Side-chain replacements in a minibinder directed against CheD

The chosen site on the probable chemoreceptor glutamine deamidase CheD from Clostridia posed a problem of mixed chemistry. Built mostly from loops, it placed hydrophobic side chains among polar backbone groups and charged residues, so a binder had to cover the former without leaving the latter buried and unpaired. Variants of an 84-residue helical minibinder were compared at this site, each made from the best design so far. All structures were computed, and the effect of each replacement was judged from a prediction of the interface, with nothing measured experimentally.

Target sequence: MSNLIVVGISDFKIARVPDILVTYALGSCVGTCLYDTSLKLAGLSHILLPESSICKNDNNVMKYADTAIVELVRLMERNGASRYRMIAKIAGGANMFASTGTSVGERNVIAVKNELNKLGIRIVAEDTGKNYGRTVEFNPEDGSMLVKSVLHGIRVL

Starting binder sequence: NDPEITEEEAEKFAEEAKKIKELAEEGVSEKEIIEKIKKLAKKVKNQLFKLMLLRTMVADIGLNDDESLKELQKKTLERYLKNQ

Backbone model:
């Protein structure tokens, strides 16, 4: 029986077949899915902010790109995954306000890509930036990511 | 069964959100900014868009730890899921 595993803001979770990972309402946040293709184990992170250095008293490692991605990799490895079999698919990081300068969304995307690069995890698909929000669903059975938008339809990554 | 939102409505709400951010940058009090965010959110009928707008404003302005805005986000998601 399939369950829908909801990943909240500033959180991450893992799933195996037949369960589906979902996270709702990615504005400037970035949804990062890590997928061990052999094990069919997926992890989905809903990252709010690019770096943890801003608030040294915040214990939520899942909120920031620079801590959440490495911690999700560690969780997946504790569950039998190998980072050498992992791929990444990312979505979100919108600039919904047409700001003058680097938006939070843009900074989040850069930070996520930097952390994945440091870990040697290849990004194989991406739907980031632009000016609209997204919901993502990830299916560990086939490694597909559905990216749903209120006004811009559905893409499959 | 989330009420539909048009591209024009979405653009209007995004512009209102940008004005709230500009007021925060100008030093308008946190309490007043929170009230403006809540007032804008009440105008948005589409629950998923409201949630995206709230999350973006809260992150961009730096109000992620405000309990009343966290509660509003939680209720908005609950309403969206109840209507699915």
């Amino acid at each position: 029986m399939s369950n829908l595993i909801v990943v909240g803001i500033s959180d991450f979770k893992i799933a195996r077949v037949p369960d589906i990972l979902v996270t709702y309402a990615l504005g400037s946040c970035v949804g990062t899915c890590l997928y061990d293709t052999s094990l069919k184990l997926a992890g989905l992170s809903h990252i709010l902010l690019p770096e943890s250095s801003i608030c040294k008293n915040d214990n939520n490692v899942m909120k920031y790109a620079d801590t959440a991605i490495v911690e999700l990799v560690r969780l997946m490895e504790r569950n039998g995954a190998s980072r050498y079999r992992m791929i990444a698919k990312i979505a979100g990081g919108a600039n919904m306000f047409a700001s003058t300068g680097t938006s939070v969304g843009e900074r989040n995307v850069i930070a996520v890509k930097n952390e994945l690069n440091k870990l040697g995890i290849r990004i194989v698909a991406e739907d980031t930036g632009k000016n609209y929000g997204r919901t993502v669903e990830f299916n560990p059975e086939d490694g597909s990511m559905l990216v749903k938008s209120v006004l811009h339809g559905i893409r499959v990554l | 069964n989330d009420p539909e939102i048009t591209e024009e409505e979405a653009e209007k709400f995004a512009e209102e959100a940008k004005k709230i951010k500009e007021l925060a940058e100008e030093g308008v009090s946190e309490k007043e900014i929170i009230e403006k965010i809540k007032k804008l959110a009440k105008k948005v009928k589409n629950q998923l868009f409201k949630l995206m707008l709230l999350r973006t404003m809260v992150a961009d302005i730096g109000l992620n730890d405000d309990e009343s805005l966290k509660e509003l986000q939680k209720k908005t998601l609950e309403r969206y899921l109840k209507n699915q």

In the starting model, the binder's third helix supplied much of the interface. Its L48, L51, M52 and R55 surrounded target A25, while its F49, T56, M57 and D60 lay along target M96 and F97. Binder R55 and T56 formed hydrogen bonds to the backbone of target Y24 and S28, respectively. The first helix also met target F97, the fourth covered target Y24, and binder loop residue D65 formed a salt bridge with target K63.

Trial 1 combined the binder replacements F49Y and N64F, and predicted binding was improved. In the third helix, Y49 kept the contact with target M96. In the loop, F64 retained the asparagine's contact with target L48 and also reached target L49. An aromatic ring plausibly suited these leucines, but neither replacement was tested alone, so neither could be given the credit. Both were carried forward.

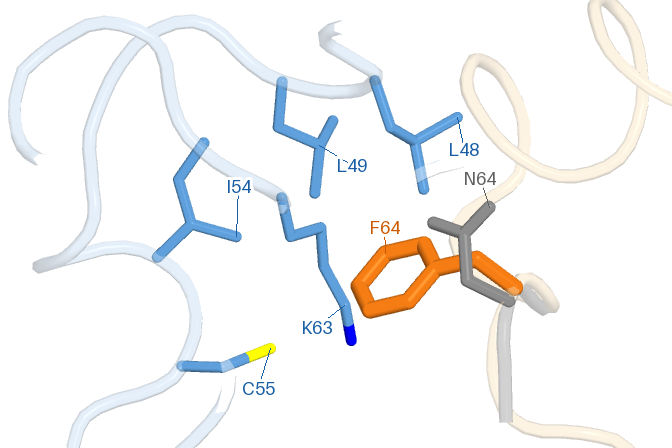
The N64F site, with the old side chain in gray, the new one in orange, and target L48, L49, I54, C55 and K63 in blue. These views use one predicted model apiece and draw its polar contacts as dashes; only those that persist from model to model count as bonds in the text.

Trial 2 placed A17L in the first helix and gave a poorer predicted binder. Both alanine and leucine lay against target F97, so the added bulk found no new partner. Space beside the ring may have been limited, and alanine was retained.

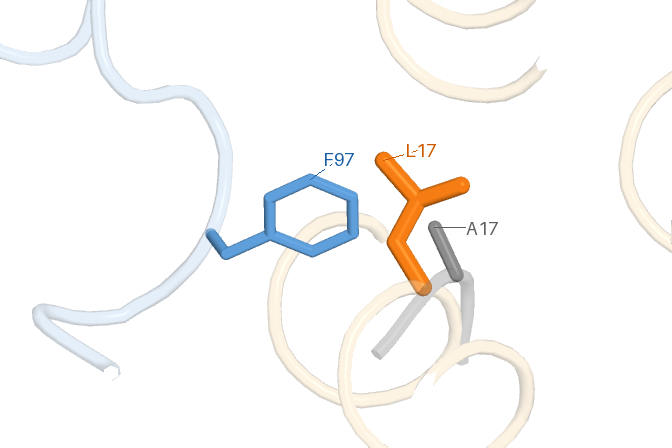
Binder replacement A17L beside target F97.

In trial 3, the loop replacement F64R was predicted to destabilize the complex. Arginine reached target L48 and L49, as phenylalanine had, but may have been a less suitable cover for them with its flexible chain and positive charge. F64 stayed.

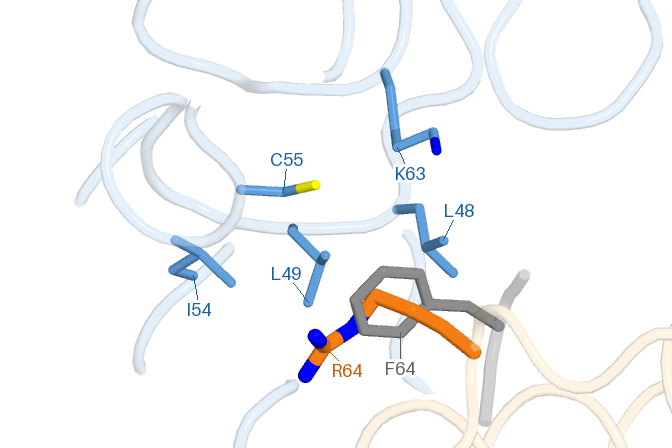
F64R with target L48, L49, I54, C55 and K63.

Trial 4 introduced M52R in the third helix, and predicted binding was greatly reduced. Methionine had nestled among target A25, M96, G133 and R134, whereas the arginine variant could not be placed reliably on the target. A long, positively charged side chain near target R134 may have caused repulsion or crowding. The variant was discarded.

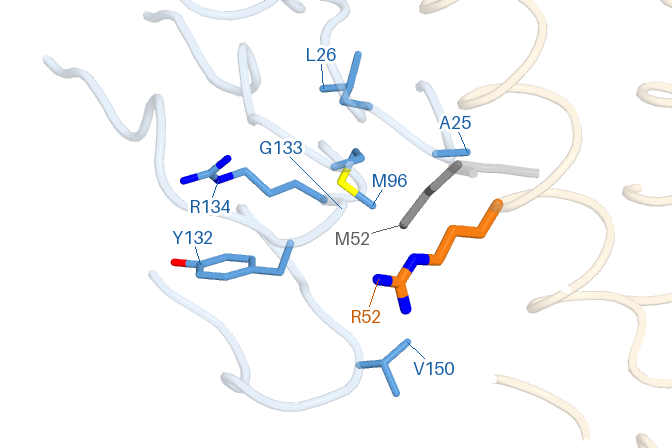
M52R among target residues including A25, M96, G133 and R134.

In trial 5, D60I, also in the third helix, underperformed in silico. Isoleucine kept the aspartate's contact with target F97 and added target V104, while binder L48 gained a contact with target Y24. These additions did not explain the decline, and D60 was kept.

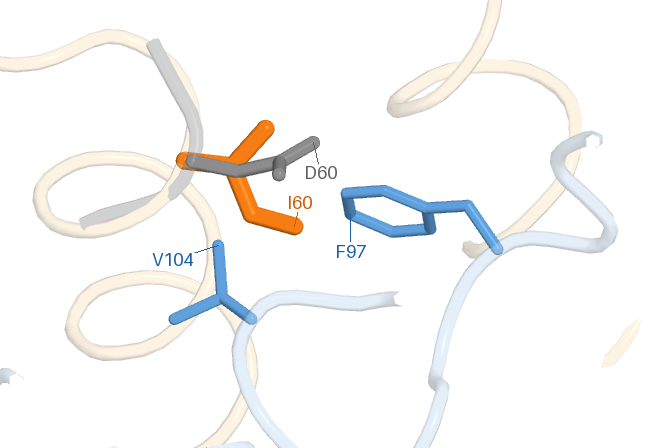
D60I beside target F97 and V104.

Trial 6 tested F64L in the loop, and the predicted effect was negative. Leucine still met target L48 and L49, and binder D60 now touched target V104. With the same partners retained, the cause was unclear, although hydrophobic character alone was evidently not enough to match phenylalanine. The replacement was set aside.

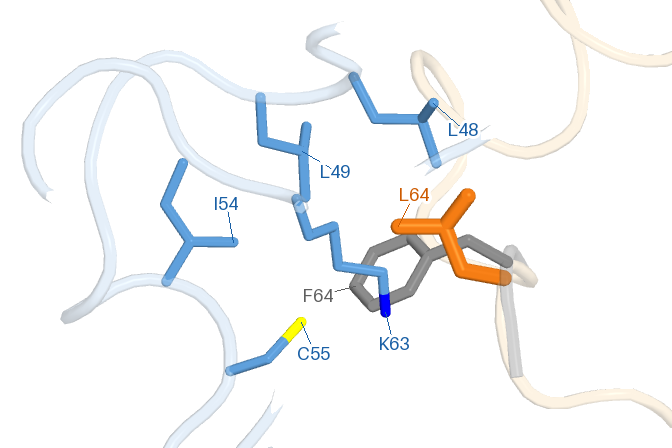
F64L near target L48, L49, I54, C55 and K63.

Trial 7 paired Y49L with M52G in the third helix and produced a much poorer predicted binder. Binder Y49 and M52 had both touched target M96, with M52 also reaching target A25, G133 and R134, but the variant had no dependable binding orientation. Glycine removes side-chain packing and tends to weaken helices, which offered one explanation, although its effect could not be separated from that of Y49L. Neither was kept.

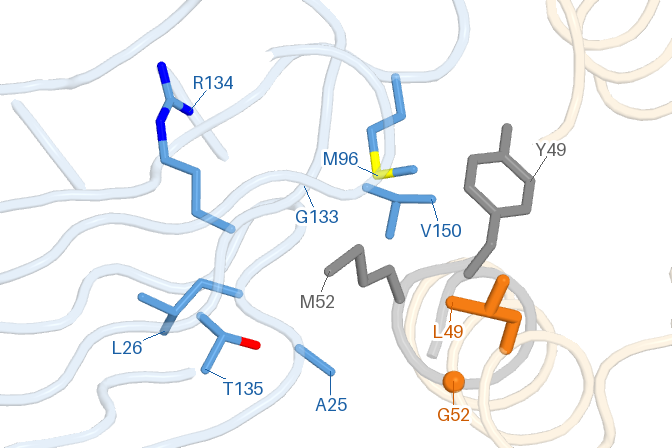
M52G and Y49L, with the variant laid onto the earlier design's pose, near target A25, M96, G133 and R134.

In trial 8, Y80V in the fourth helix reduced predicted binding. Valine remained against target Y24, and binder Q84 also came into contact with that ring. A small, branched side chain probably covered it less well than tyrosine and may have suited the helix less. Y80 was retained.

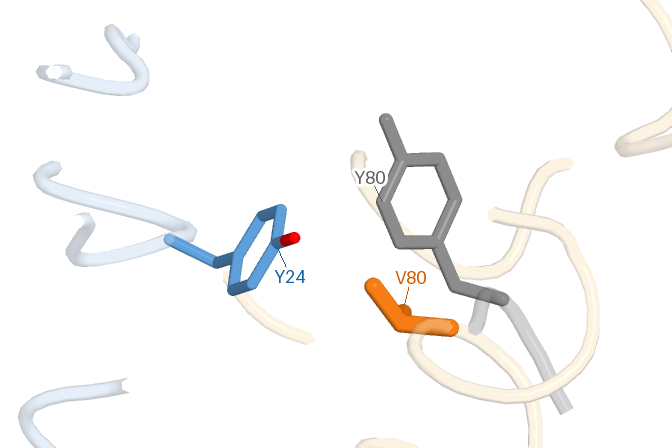
Y80V beside target Y24.

Trial 9, L51F in the third helix, was predicted to destabilize the complex severely. Leucine had rested on target A25, and with phenylalanine the model settled on no trustworthy arrangement of the two proteins. Several binder side chains already converged on this alanine, so a rigid ring may not have fitted. L51 stayed.

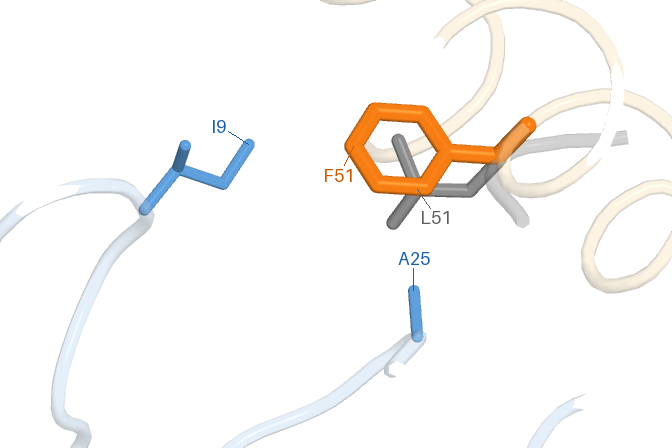
L51F with target I9 and A25.

Trial 10 made the loop replacement F64E, and predicted binding was essentially unchanged. Glutamate touched target L48 but no longer target L49, while binder A59 gained a contact with target L48. The nearby positive charge of target K63 might explain why glutamate was tolerated and arginine was not, although no salt bridge from E64 was seen. The best design so far kept F64.

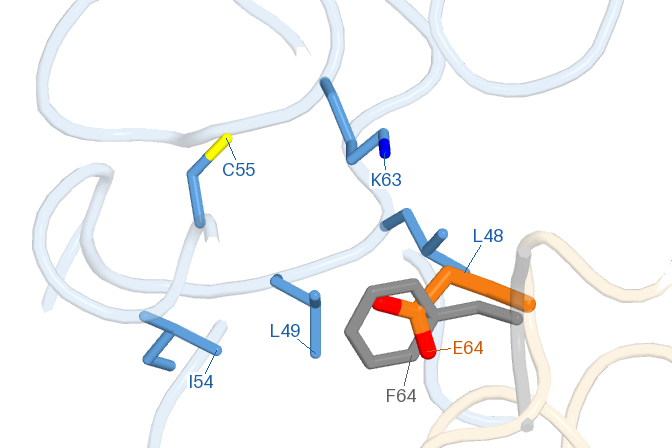
F64E alongside target L48, L49, I54, C55 and K63.

In trial 11, L48T in the binder's third helix had a strongly negative predicted effect. Leucine had spanned target A25 and V150, whereas threonine only grazed target A25 and T135. Binder R55 also lost its packing against target A25, and a new contact between binder E7 and target L151 did not compensate. The shorter, more polar side chain apparently left this patch underfilled, and leucine was kept.

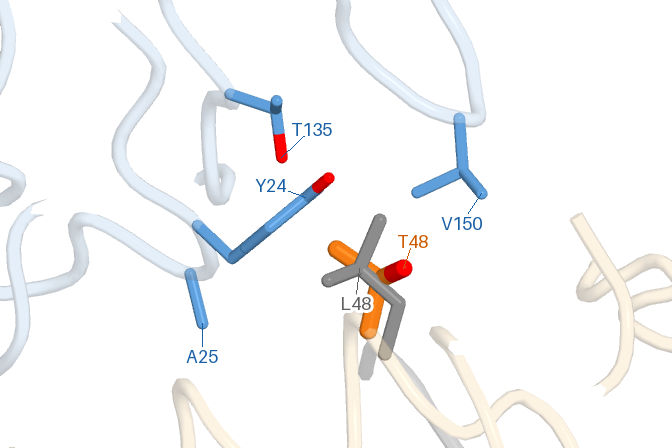
Binder L48T with target Y24, A25, T135 and V150.

Trial 12 introduced K18A in the first helix, with a neutral predicted effect. In the best design so far, lysine made only glancing contact with target F97 and A98, and alanine did the same. The long side chain seemed to contribute little, and the replacement was not adopted.

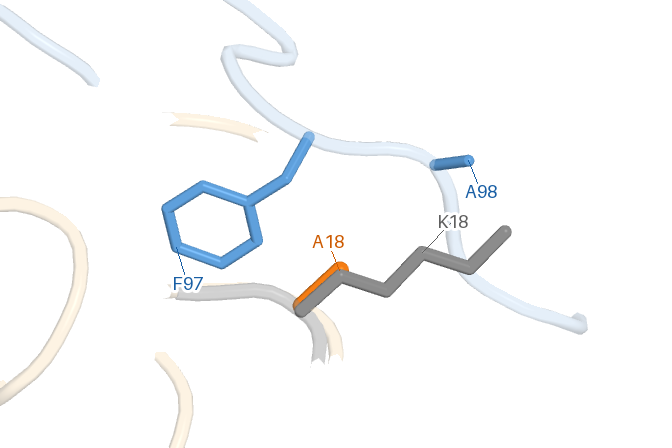
K18A near target F97 and A98.

In trial 13, D60E in the third helix was predicted to stabilize the complex. Longer than aspartate by one methylene group, glutamate kept the contact with target F97, lay against target V104 and formed a hydrogen bond to the backbone of that valine. Isoleucine had reached the same two residues and underperformed, which suggested that the benefit came from a hydrogen-bond acceptor with sufficient reach. E60 was carried forward.

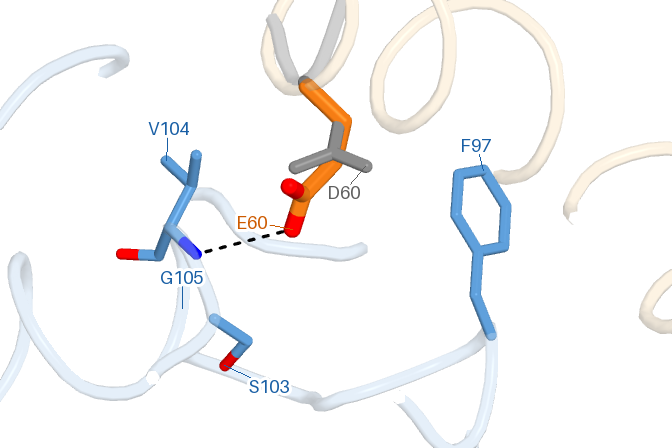
D60E with target F97, S103, V104 and G105.

Trial 14 tested M52E in the third helix, which outperformed the best design so far in silico by a wide margin. Glutamate kept contacts with target A25, M96 and G133 but lacked those that methionine had made with target R134 and V150. Elsewhere, binder I5 met target L151 and binder K21 met target S99. A preference for negative charge near target R134 would fit both this result and the opposite one for arginine, but no salt bridge appeared there, so the explanation remained an inference. E52 was carried forward.

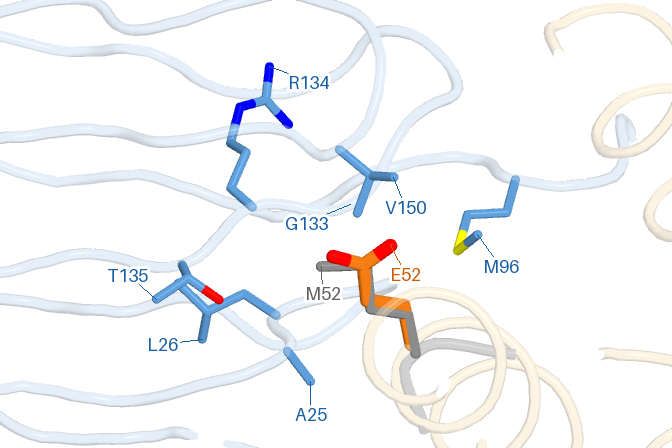
M52E among target residues including A25, M96, G133, R134 and V150.

In trial 15, F64P left predicted binding about the same. Phenylalanine had by then contacted target L48, L49 and C55, of which proline kept only L49, and binder I5 lost its contact with target L151. As with glutamate, less packing at this loop position carried no clear cost, suggesting that the ring was dispensable. F64 nevertheless stayed.

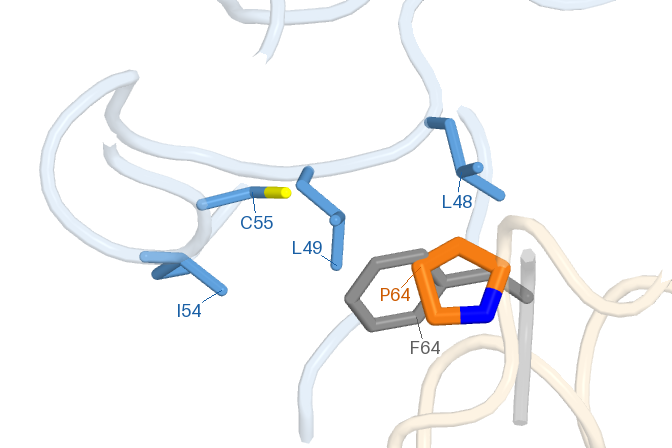
F64P with target L48, L49, I54 and C55.

Trial 16 combined L53R in the third helix with Y80L in the fourth, and predicted binding was sharply reduced. Binder L53 had lightly brushed target M96 and F97, whereas R53 found no consistent partner. The binder shifted on the target, and position 80 left target Y24 for marginal contact with target L49 and C55. Binder K18 and K21 lost their packing against target F97 and S99, respectively, and binder D65 moved away from the like charge of target D58. Arginine may have disturbed the helical bundle, or leucine may have held target Y24 poorly, but the pairing left this unresolved. Both were discarded.

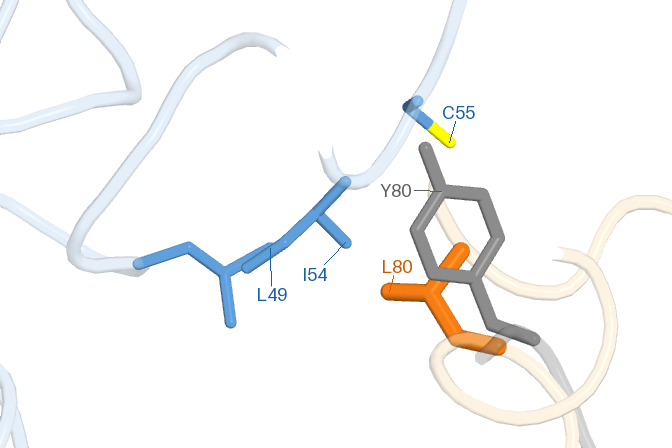
Y80L, with the old binder laid onto the new pose, near target L49, I54 and C55.

Trial 17 placed A14L in the first helix and yielded a poorer predicted binder. Leucine added target M96 to the alanine's contact with target F97, but binder T56 lost its hydrogen bond to the backbone of target S28, and binder K21 no longer lay against target S99. The extra bulk may have wedged the surfaces apart. A14 was retained.

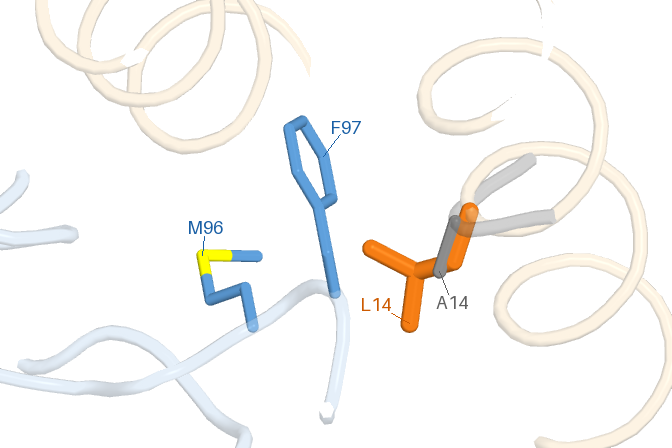
A14L beside target M96 and F97.

The best design overall was that of trial 14, which carried F49Y, M52E, D60E and N64F. It was a far better predicted binder than the starting design, and its interface was modelled with confidence.

Final binder sequence: NDPEITEEEAEKFAEEAKKIKELAEEGVSEKEIIEKIKKLAKKVKNQLYKLELLRTMVAEIGLFDDESLKELQKKTLERYLKNQ

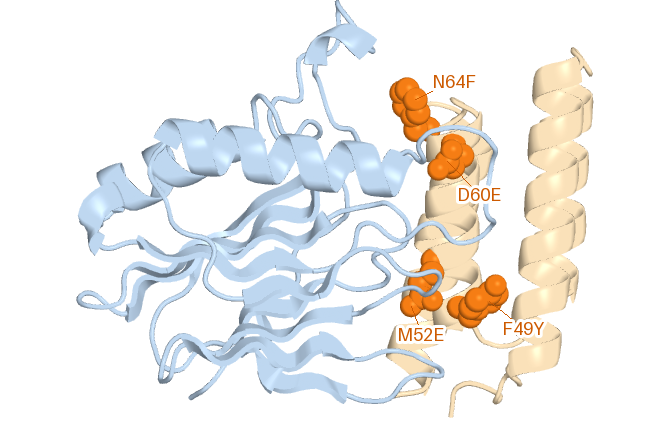
The whole final complex, with the target in pale blue, the binder in pale orange and the side chains that differ from the start as orange spheres.

Taken together, the predictions favored a central binder helix that combined closely fitted nonpolar side chains with well-placed polar ones. Leucines at binder positions 48 and 51 suited the surface around target A25, and glutamate was preferred at both 52, near target M96 and G133, and 60, where it reached the backbone of target V104. Binder R55 and T56 supplied further hydrogen bonds to the target backbone, although neither was varied. On the flanks, the predictions favored small residues at binder positions 14 and 17 against target F97, and tyrosine at 80 against target Y24. Binder position 64 accepted phenylalanine, glutamate or proline, but did less well with leucine or arginine. The single replacements most strongly disfavored were a short polar residue at 48, an aromatic ring at 51 and a positively charged arginine at 52, and the pairs Y49L with M52G and L53R with Y80L were also predicted to be very costly.